# Side-chain chemistry of a minibinder against a Cardiobacterium hominis exported protein

A surface that mixes aromatic rings, prolines and charged groups poses a double problem: a binder must cover the nonpolar parts while compensating any polar group that it takes out of water. The site examined here, on the exported protein FIG007785 of Cardiobacterium hominis, was of this kind. All structures and outcomes were computed rather than measured, and real binding may differ.

Target sequence: MRLGAPLPATTTELPPPLQSQTSSHTAVAKTLRIPAQNAARKLRYLACLLTLAALPARAAEYLWLYDGERPIHAEVVYSDEDRARGLMYRPWLAPYSGMLFISAPPQAVAFWMKNTLIPLEMRFYDARGERITRHLARPCSKPPCAHYPARGQTAYVLETRARYRLVAPPYPLQFLPALPQ

Starting minibinder, 92 residues: MFLAELALGKNLVFLFIDKEEKTFIVIQQSKDDDGKKGDPIITTYSIDDLKKMGKNIIKKIFEKLGLDELYEEMVKKKKEKSVEKEIEDLLK

The binder's strands lay against target Trp64, Tyr66, Pro71, Tyr96 and the stretch from Leu176 to Leu179, while its acidic residues met target Arg70 and Arg163. Each trial introduced substitutions into the template, the best binder obtained up to that point.

## Ile25→Thr and Pro40→Leu

In the starting binder, Ile25 rested on target Pro71 and Tyr96, and Pro40 on target Trp64. Replacing them with threonine and leucine was predicted to diminish binding greatly, so the template stood. The variant could not be placed reliably. Threonine may have offered too little nonpolar surface, or the loop may have needed proline's rigidity.

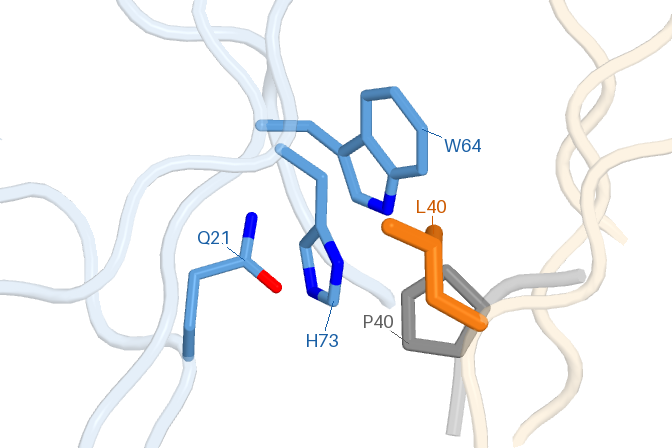
Pro40→Leu overlaid on the template pose, with the old side chain gray, the new one orange, and target Gln21, Trp64 and His73 blue. Throughout, dashed lines are the polar contacts of just the one model drawn; the description keeps to bonds found in a majority of the models.

## Leu12→Trp, Gln29→Phe and Ile42→Val

Binder Leu12 touched target Ala178 and Leu179, Gln29 hydrogen-bonded to the Leu179 backbone, and Ile42 lay against target Trp64 and Tyr96. The modelled interaction became far weaker, and the substitutions were dropped. In a shifted pose, Trp12 met target Pro177 and Leu179, Phe29 met Trp64, Leu176 and Pro177, and Val42 kept only Trp64. The added rings apparently did not compensate for the lost hydrogen bond and reduced packing on Tyr96.

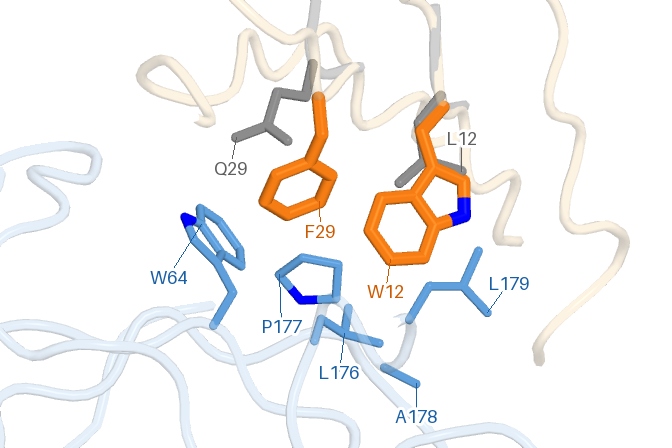
Leu12→Trp and Gln29→Phe near target Trp64 and Leu176 to Leu179, with the old binder overlaid on the new pose.

## Phe2→Ser and Asp18→Ser

Serine replaced both Phe2, which lay on target Tyr66, and Asp18, which paired with target Arg70 and hydrogen-bonded to Tyr96. This variant was predicted to bind much more weakly and was set aside. No dependable pose emerged, plausibly because serine supplies neither a broad ring nor a negative charge.

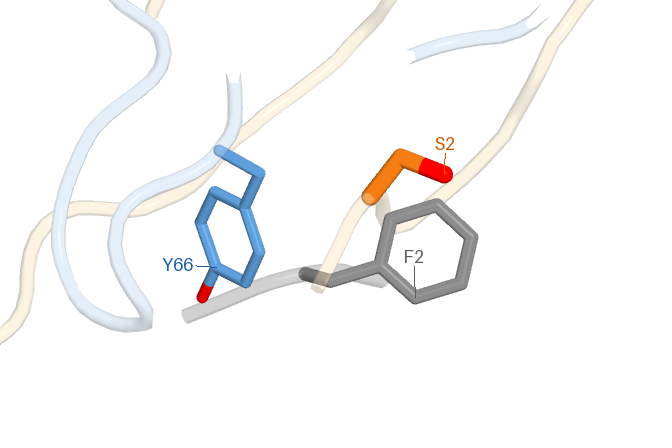
Phe2→Ser beside target Tyr66.

## Asp18→Glu and Asp39→Glu

Two binder acids were lengthened: Asp18, the partner of target Arg70 and Tyr96, and loop residue Asp39, which grazed target Ser23. Predicted binding fell sharply, leaving the template unchanged. The variant's placement was uncertain. With charge conserved, the extra reach may have fitted poorly in this sequence, though neither substitution could be blamed individually.

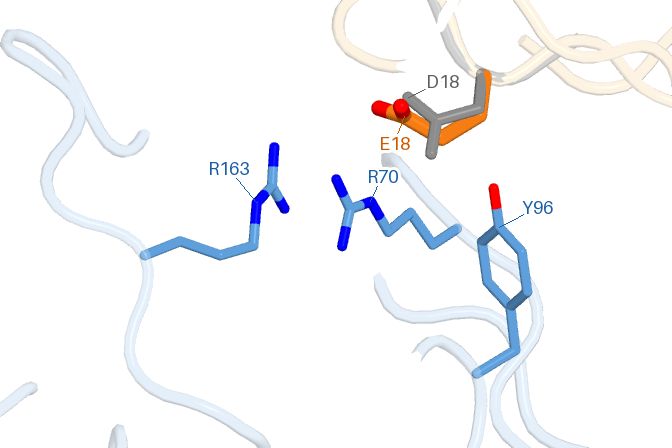
Asp18→Glu overlaid on the template pose, near target Arg70, Tyr96 and Arg163.

## Leu12→Phe, Glu20→Arg and Lys37→Ile

Binder Leu12 and Lys37 both contacted target Leu179, while Glu20 formed salt bridges from a loop to target Arg70 and Arg163. Together the substitutions were predicted to diminish binding severely, and none was kept. There was no credible pose to inspect, but repulsion between the new arginine and the target's arginines was a possible cause.

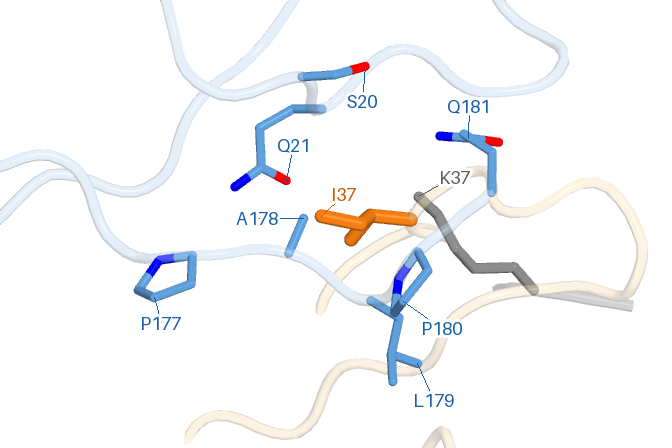
Lys37→Ile overlaid on the template pose, near target Ser20, Gln21 and Pro177 to Gln181.

## Asp18→Glu, Lys31→Arg and Thr44→Glu

Binder Asp18 engaged target Arg70 and Tyr96, loop residue Lys31 only brushed target Leu179 and Pro180, and Thr44, on the fourth strand, touched Tyr96. The combination was predicted to boost binding and became the template.

The pose shifted. Arg31 hydrogen-bonded to the backbone of target Leu179 and Pro180 and lay against Gln181, a role suited to its broad, donor-rich guanidinium group. Glu44 took over hydrogen bonding to target Tyr96, while Glu18 stayed against Arg70 but formed its salt bridge with Arg163. Since Asp18→Glu had also appeared in a rejected variant, the gain probably depended on its companions.

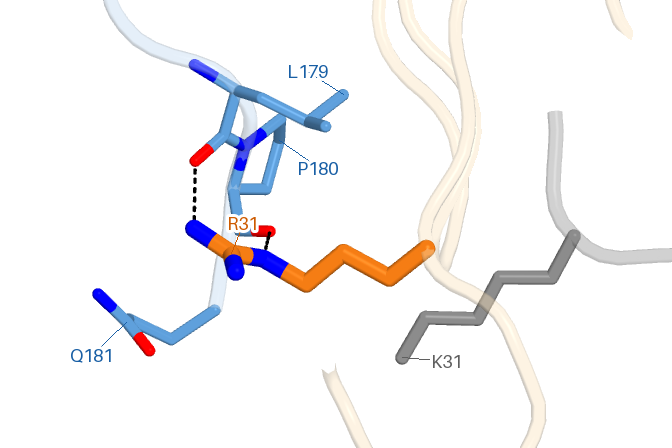
Lys31→Arg near target Leu179, Pro180 and Gln181, with the old binder overlaid on the new pose.

## Glu18→Asp, Ile25→Phe and Ser30→Phe

In the new template, Glu18 paired with target Arg163, Ile25 touched target Tyr96, and Ser30 skimmed target Leu179. The variant was predicted to bind far more weakly and was discarded. It had no well-defined placement. The rings may have crowded the third strand, and aspartate, although accommodated in the starting pose, may have been too short for the shifted one.

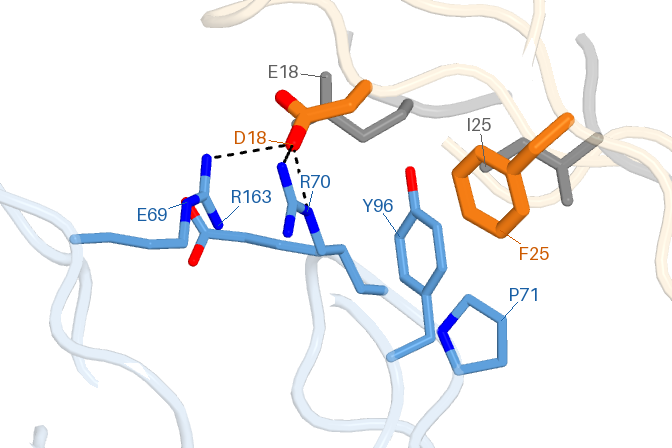
Glu18→Asp and Ile25→Phe with target Glu69, Arg70, Pro71, Tyr96 and Arg163.

## Phe16→Leu and Ile42→Thr

Binder Phe16 sat among target Tyr66, Pro71 and Leu176, and Ile42 against target Tyr96. With leucine and threonine in their places, the modelled interaction grew much weaker, and the template was retained. No reliable complex was obtained. Both substitutions reduced nonpolar surface, and leucine perhaps could not span the patch that the ring had covered.

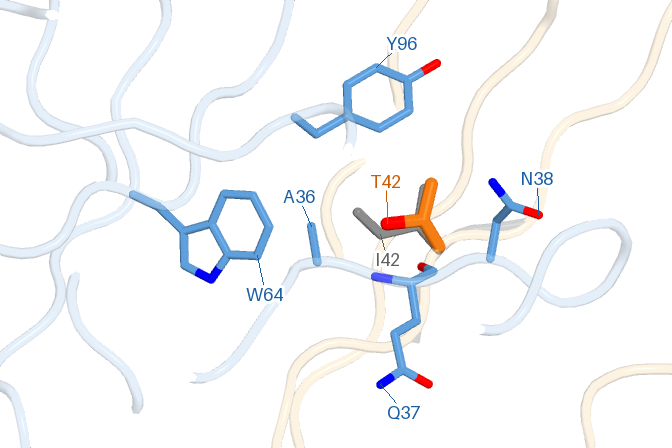
Ile42→Thr overlaid on the template pose, near target Ala36 to Asn38, Trp64 and Tyr96.

## Phe14→Val, Arg31→Asp and Ile42→Glu

This trial altered Phe14, which covered target Trp64, Leu176 and Pro177, along with Arg31 at the target backbone and Ile42 at target Tyr96. A large predicted loss of binding ruled it out. The pose was unresolved, and each change was a plausible liability: valine is small, aspartate cannot replace arginine as a hydrogen-bond donor, and glutamate brings charge to a nonpolar contact.

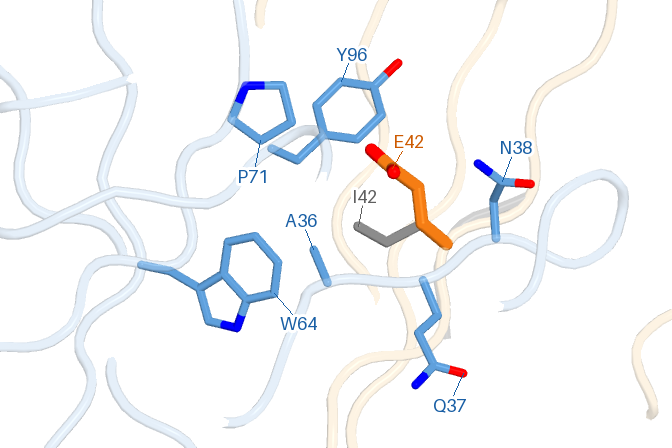
Ile42→Glu overlaid on the template pose, near target Ala36 to Asn38, Trp64, Pro71 and Tyr96.

## Glu20→Ala, Ile42→Ala and Glu44→Asp

Binder Glu20 paired with target Arg163 but lay near the like-charged Glu69, while Ile42 and Glu44 contacted target Tyr96. Shortening all three was predicted to diminish binding greatly, so the template stayed.

Ala42 and Asp44 still touched Tyr96, with the hydrogen bond preserved, but Ala20 had no lasting partner. Elsewhere, binder Phe2 lost its packing on target Tyr66 and Leu176, as did Arg31 on Leu179. Although Ile25 gained target Pro71, the pattern suggested a loosening beyond the substituted sites.

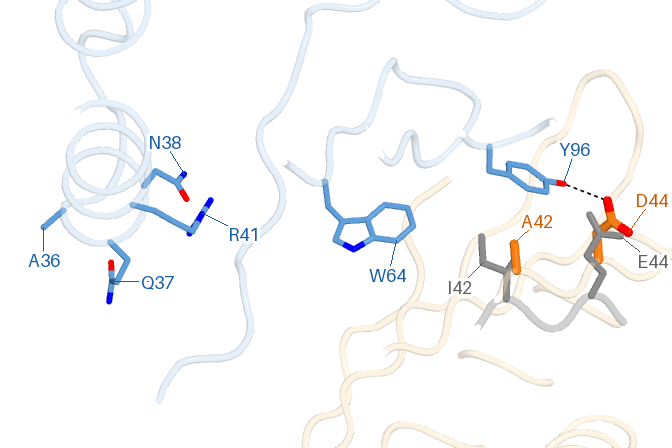
Ile42→Ala and Glu44→Asp with target Ala36 to Asn38, Arg41, Trp64 and Tyr96.

## Phe14→Leu, Ile27→Arg and Arg31→Gln

Binder Phe14 and Ile27 shared target Trp64, Ile27 also touched Pro71, and Arg31 held the target backbone at Leu179 and Pro180. The modelled interaction weakened drastically, and the variant was abandoned. It lacked a trustworthy pose. Burying arginine's charge at position 27 may have been costly, although the other substitutions could also have contributed.

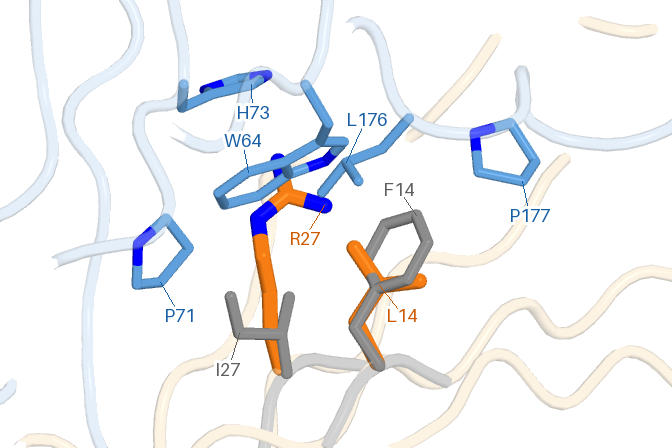
Phe14→Leu and Ile27→Arg overlaid on the template pose, near target Trp64, Pro71, His73, Leu176 and Pro177.

## Asp39→Phe and Thr43→Pro

Binder Asp39 lay against target Ile34, whereas Thr43 had no persistent partner. Much weaker binding was predicted, and neither substitution was carried forward. The binder could not be positioned with confidence. Proline lacks an amide hydrogen and may have disrupted the fourth strand, even from a position without target contacts.

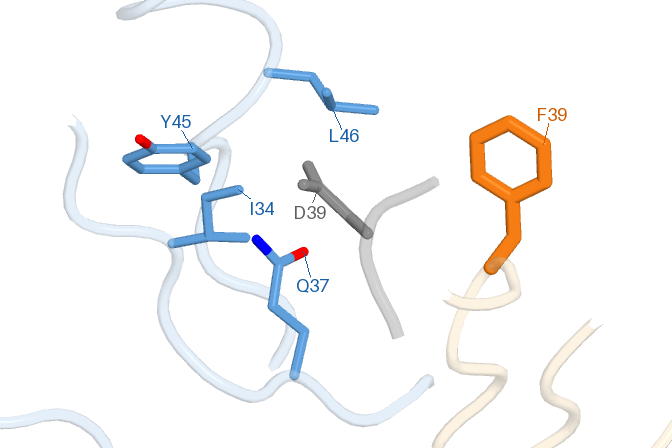
Asp39→Phe overlaid on the template pose, near target Ile34, Gln37, Tyr45 and Leu46.

## Phe2→Leu and Ile17→Tyr

Binder Phe2 contacted target Tyr66 and Leu176, and Ile17 only just reached target Glu69. Predicted binding was essentially unchanged, and the template remained. Leu2 kept Tyr66 but not Leu176, Tyr17 made no stable contact, and binder Ala7 gained target Pro180. An aliphatic side chain therefore seemed adequate at position 2, at least in this pairing.

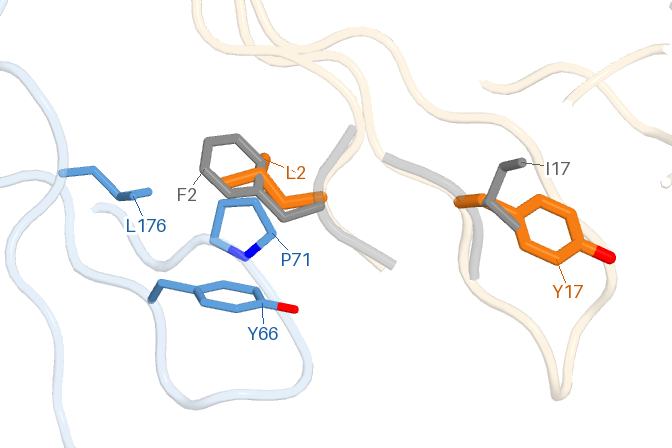
Phe2→Leu and Ile17→Tyr with target Tyr66, Pro71 and Leu176, the old binder overlaid on the new pose.

## Ile25→Phe and Glu44→Ser

Both binder residues lay against target Tyr96, to which Glu44 also hydrogen-bonded. The variant was predicted to bind far more weakly and was not adopted. No convincing pose was found. Serine may have fallen short of the tyrosine hydroxyl, and phenylalanine may again have been too bulky at position 25, though it was never tested alone.

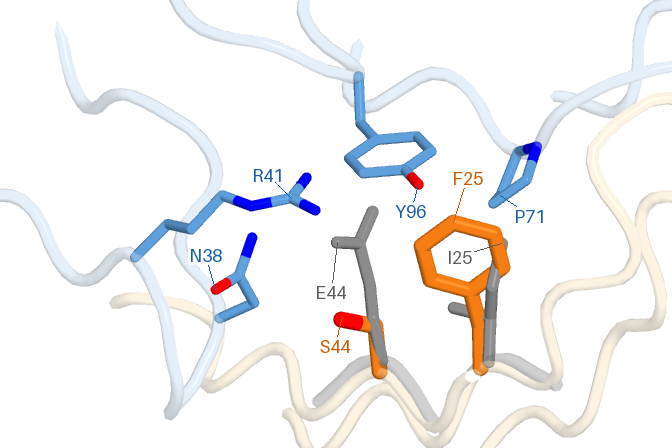
Glu44→Ser and Ile25→Phe overlaid on the template pose, near target Asn38, Arg41, Pro71 and Tyr96.

## Phe14→Val and Ile42→Leu

Valine replaced the binder ring covering target Trp64, Leu176 and Pro177, and leucine replaced its isomer beside target Tyr96. The pair was predicted to diminish binding steeply and was rejected. Placement was again doubtful. Hydrophobicity alone appeared insufficient: valine may have lacked reach, or leucine's different branching may have fitted poorly.

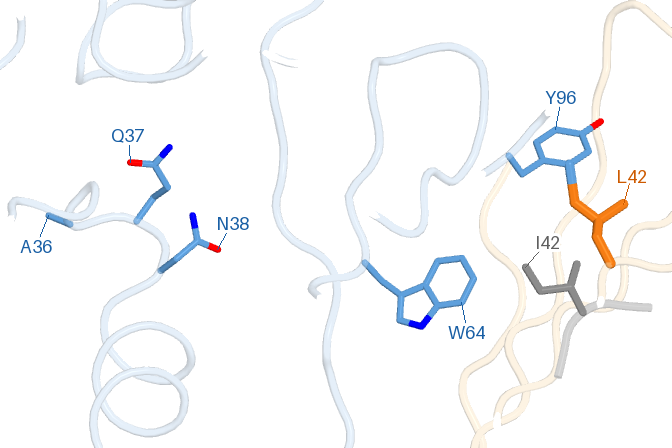
Ile42→Leu with target Ala36 to Asn38, Trp64 and Tyr96.

## Phe14→Met and Leu70→Phe

Binder Phe14 lay on target Trp64, Leu176 and Pro177, while Leu70, in the binder's third helix, had no regular contact with the target. This variant was predicted to bind more tightly and became the template.

Met14 kept Trp64 and Leu176, binder Phe2 picked up Pro177, and Ile42 regained Trp64, although Glu18 now lay near the like-charged target Glu69. Long and unbranched, methionine may have adapted to this surface better than valine or leucine. Phe70 made no consistent target contact, but an effect through the binder's fold could not be excluded.

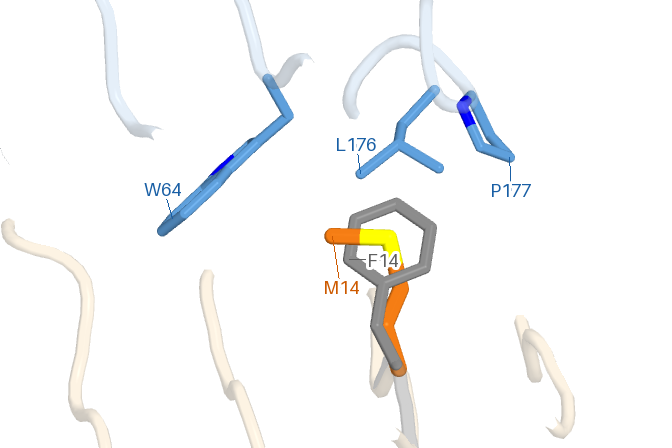
Phe14→Met near target Trp64, Leu176 and Pro177, with the old binder overlaid on the new pose.

## Leu12→Met and Arg31→Leu

Binder Leu12 touched target Leu179, and Arg31 hydrogen-bonded to the backbone of Leu179 and Pro180. The modelled interaction became far weaker, so the template was kept. Both new side chains still touched Leu179, but the hydrogen bonds vanished, binder Lys37 left Leu179, and Phe2 left target Pro177. Losing arginine's polar contacts was the likeliest explanation, although it was not isolated.

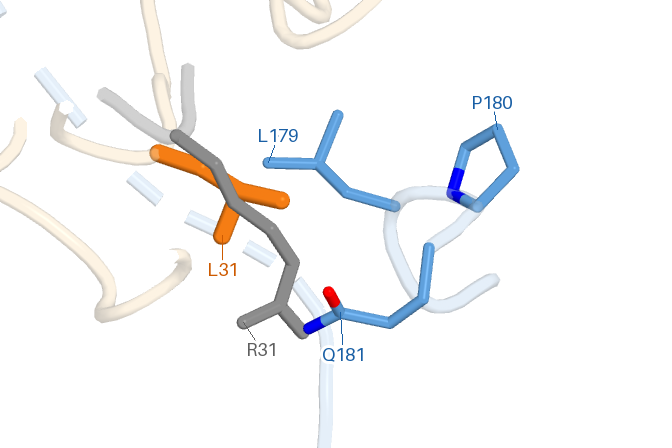
Arg31→Leu with target Leu179, Pro180 and Gln181.

## The resulting design and what the site favored

The best design carried Phe14→Met, Asp18→Glu, Lys31→Arg, Thr44→Glu and Leu70→Phe. It was predicted to bind far more tightly than the starting binder, through a confidently modelled interface.

Final sequence: MFLAELALGKNLVMLFIEKEEKTFIVIQQSRDDDGKKGDPIITEYSIDDLKKMGKNIIKKIFEKLGLDEFYEEMVKKKKEKSVEKEIEDLLK

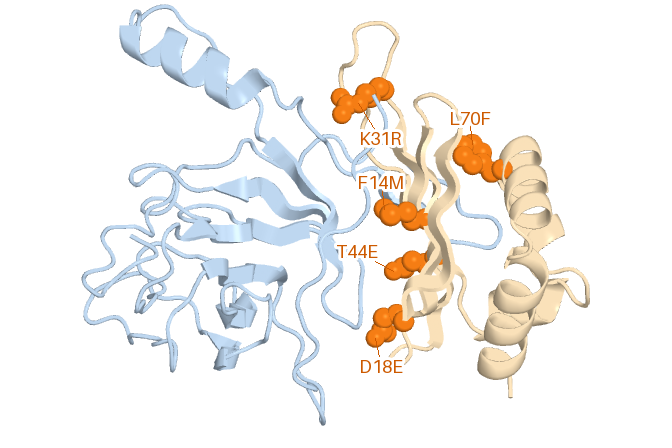
The final complex, with the target pale blue, the binder pale orange, and side chains that differ from the start as orange spheres.

The predictions favored a closely fitted nonpolar center, though every preference was inferred from combined substitutions. Binder Met14, Phe16 and Ile27 covered target Trp64, Tyr66, Pro71 and Leu176, while isoleucines at positions 25 and 42 met target Tyr96. Position 2 accepted either phenylalanine or leucine against Tyr66.

Around this center, the predictions favored long polar side chains: arginine at binder position 31 for the target backbone at Leu179 and Pro180, glutamate at 18 for target Arg163, and glutamate at 44 for target Tyr96 and Lys30. In the final model, binder Pro40, Ile42 and Glu44 also formed backbone hydrogen bonds with target Ile34, Leu32 and Lys30, which argued for preserving the fourth strand and the loop before it.

The disfavored variants suggested what to avoid in the binder: short or charged side chains in the nonpolar center, added rings at positions 12, 25 and 29, loss of the acid at 20 or the arginine at 31, and proline within the fourth strand.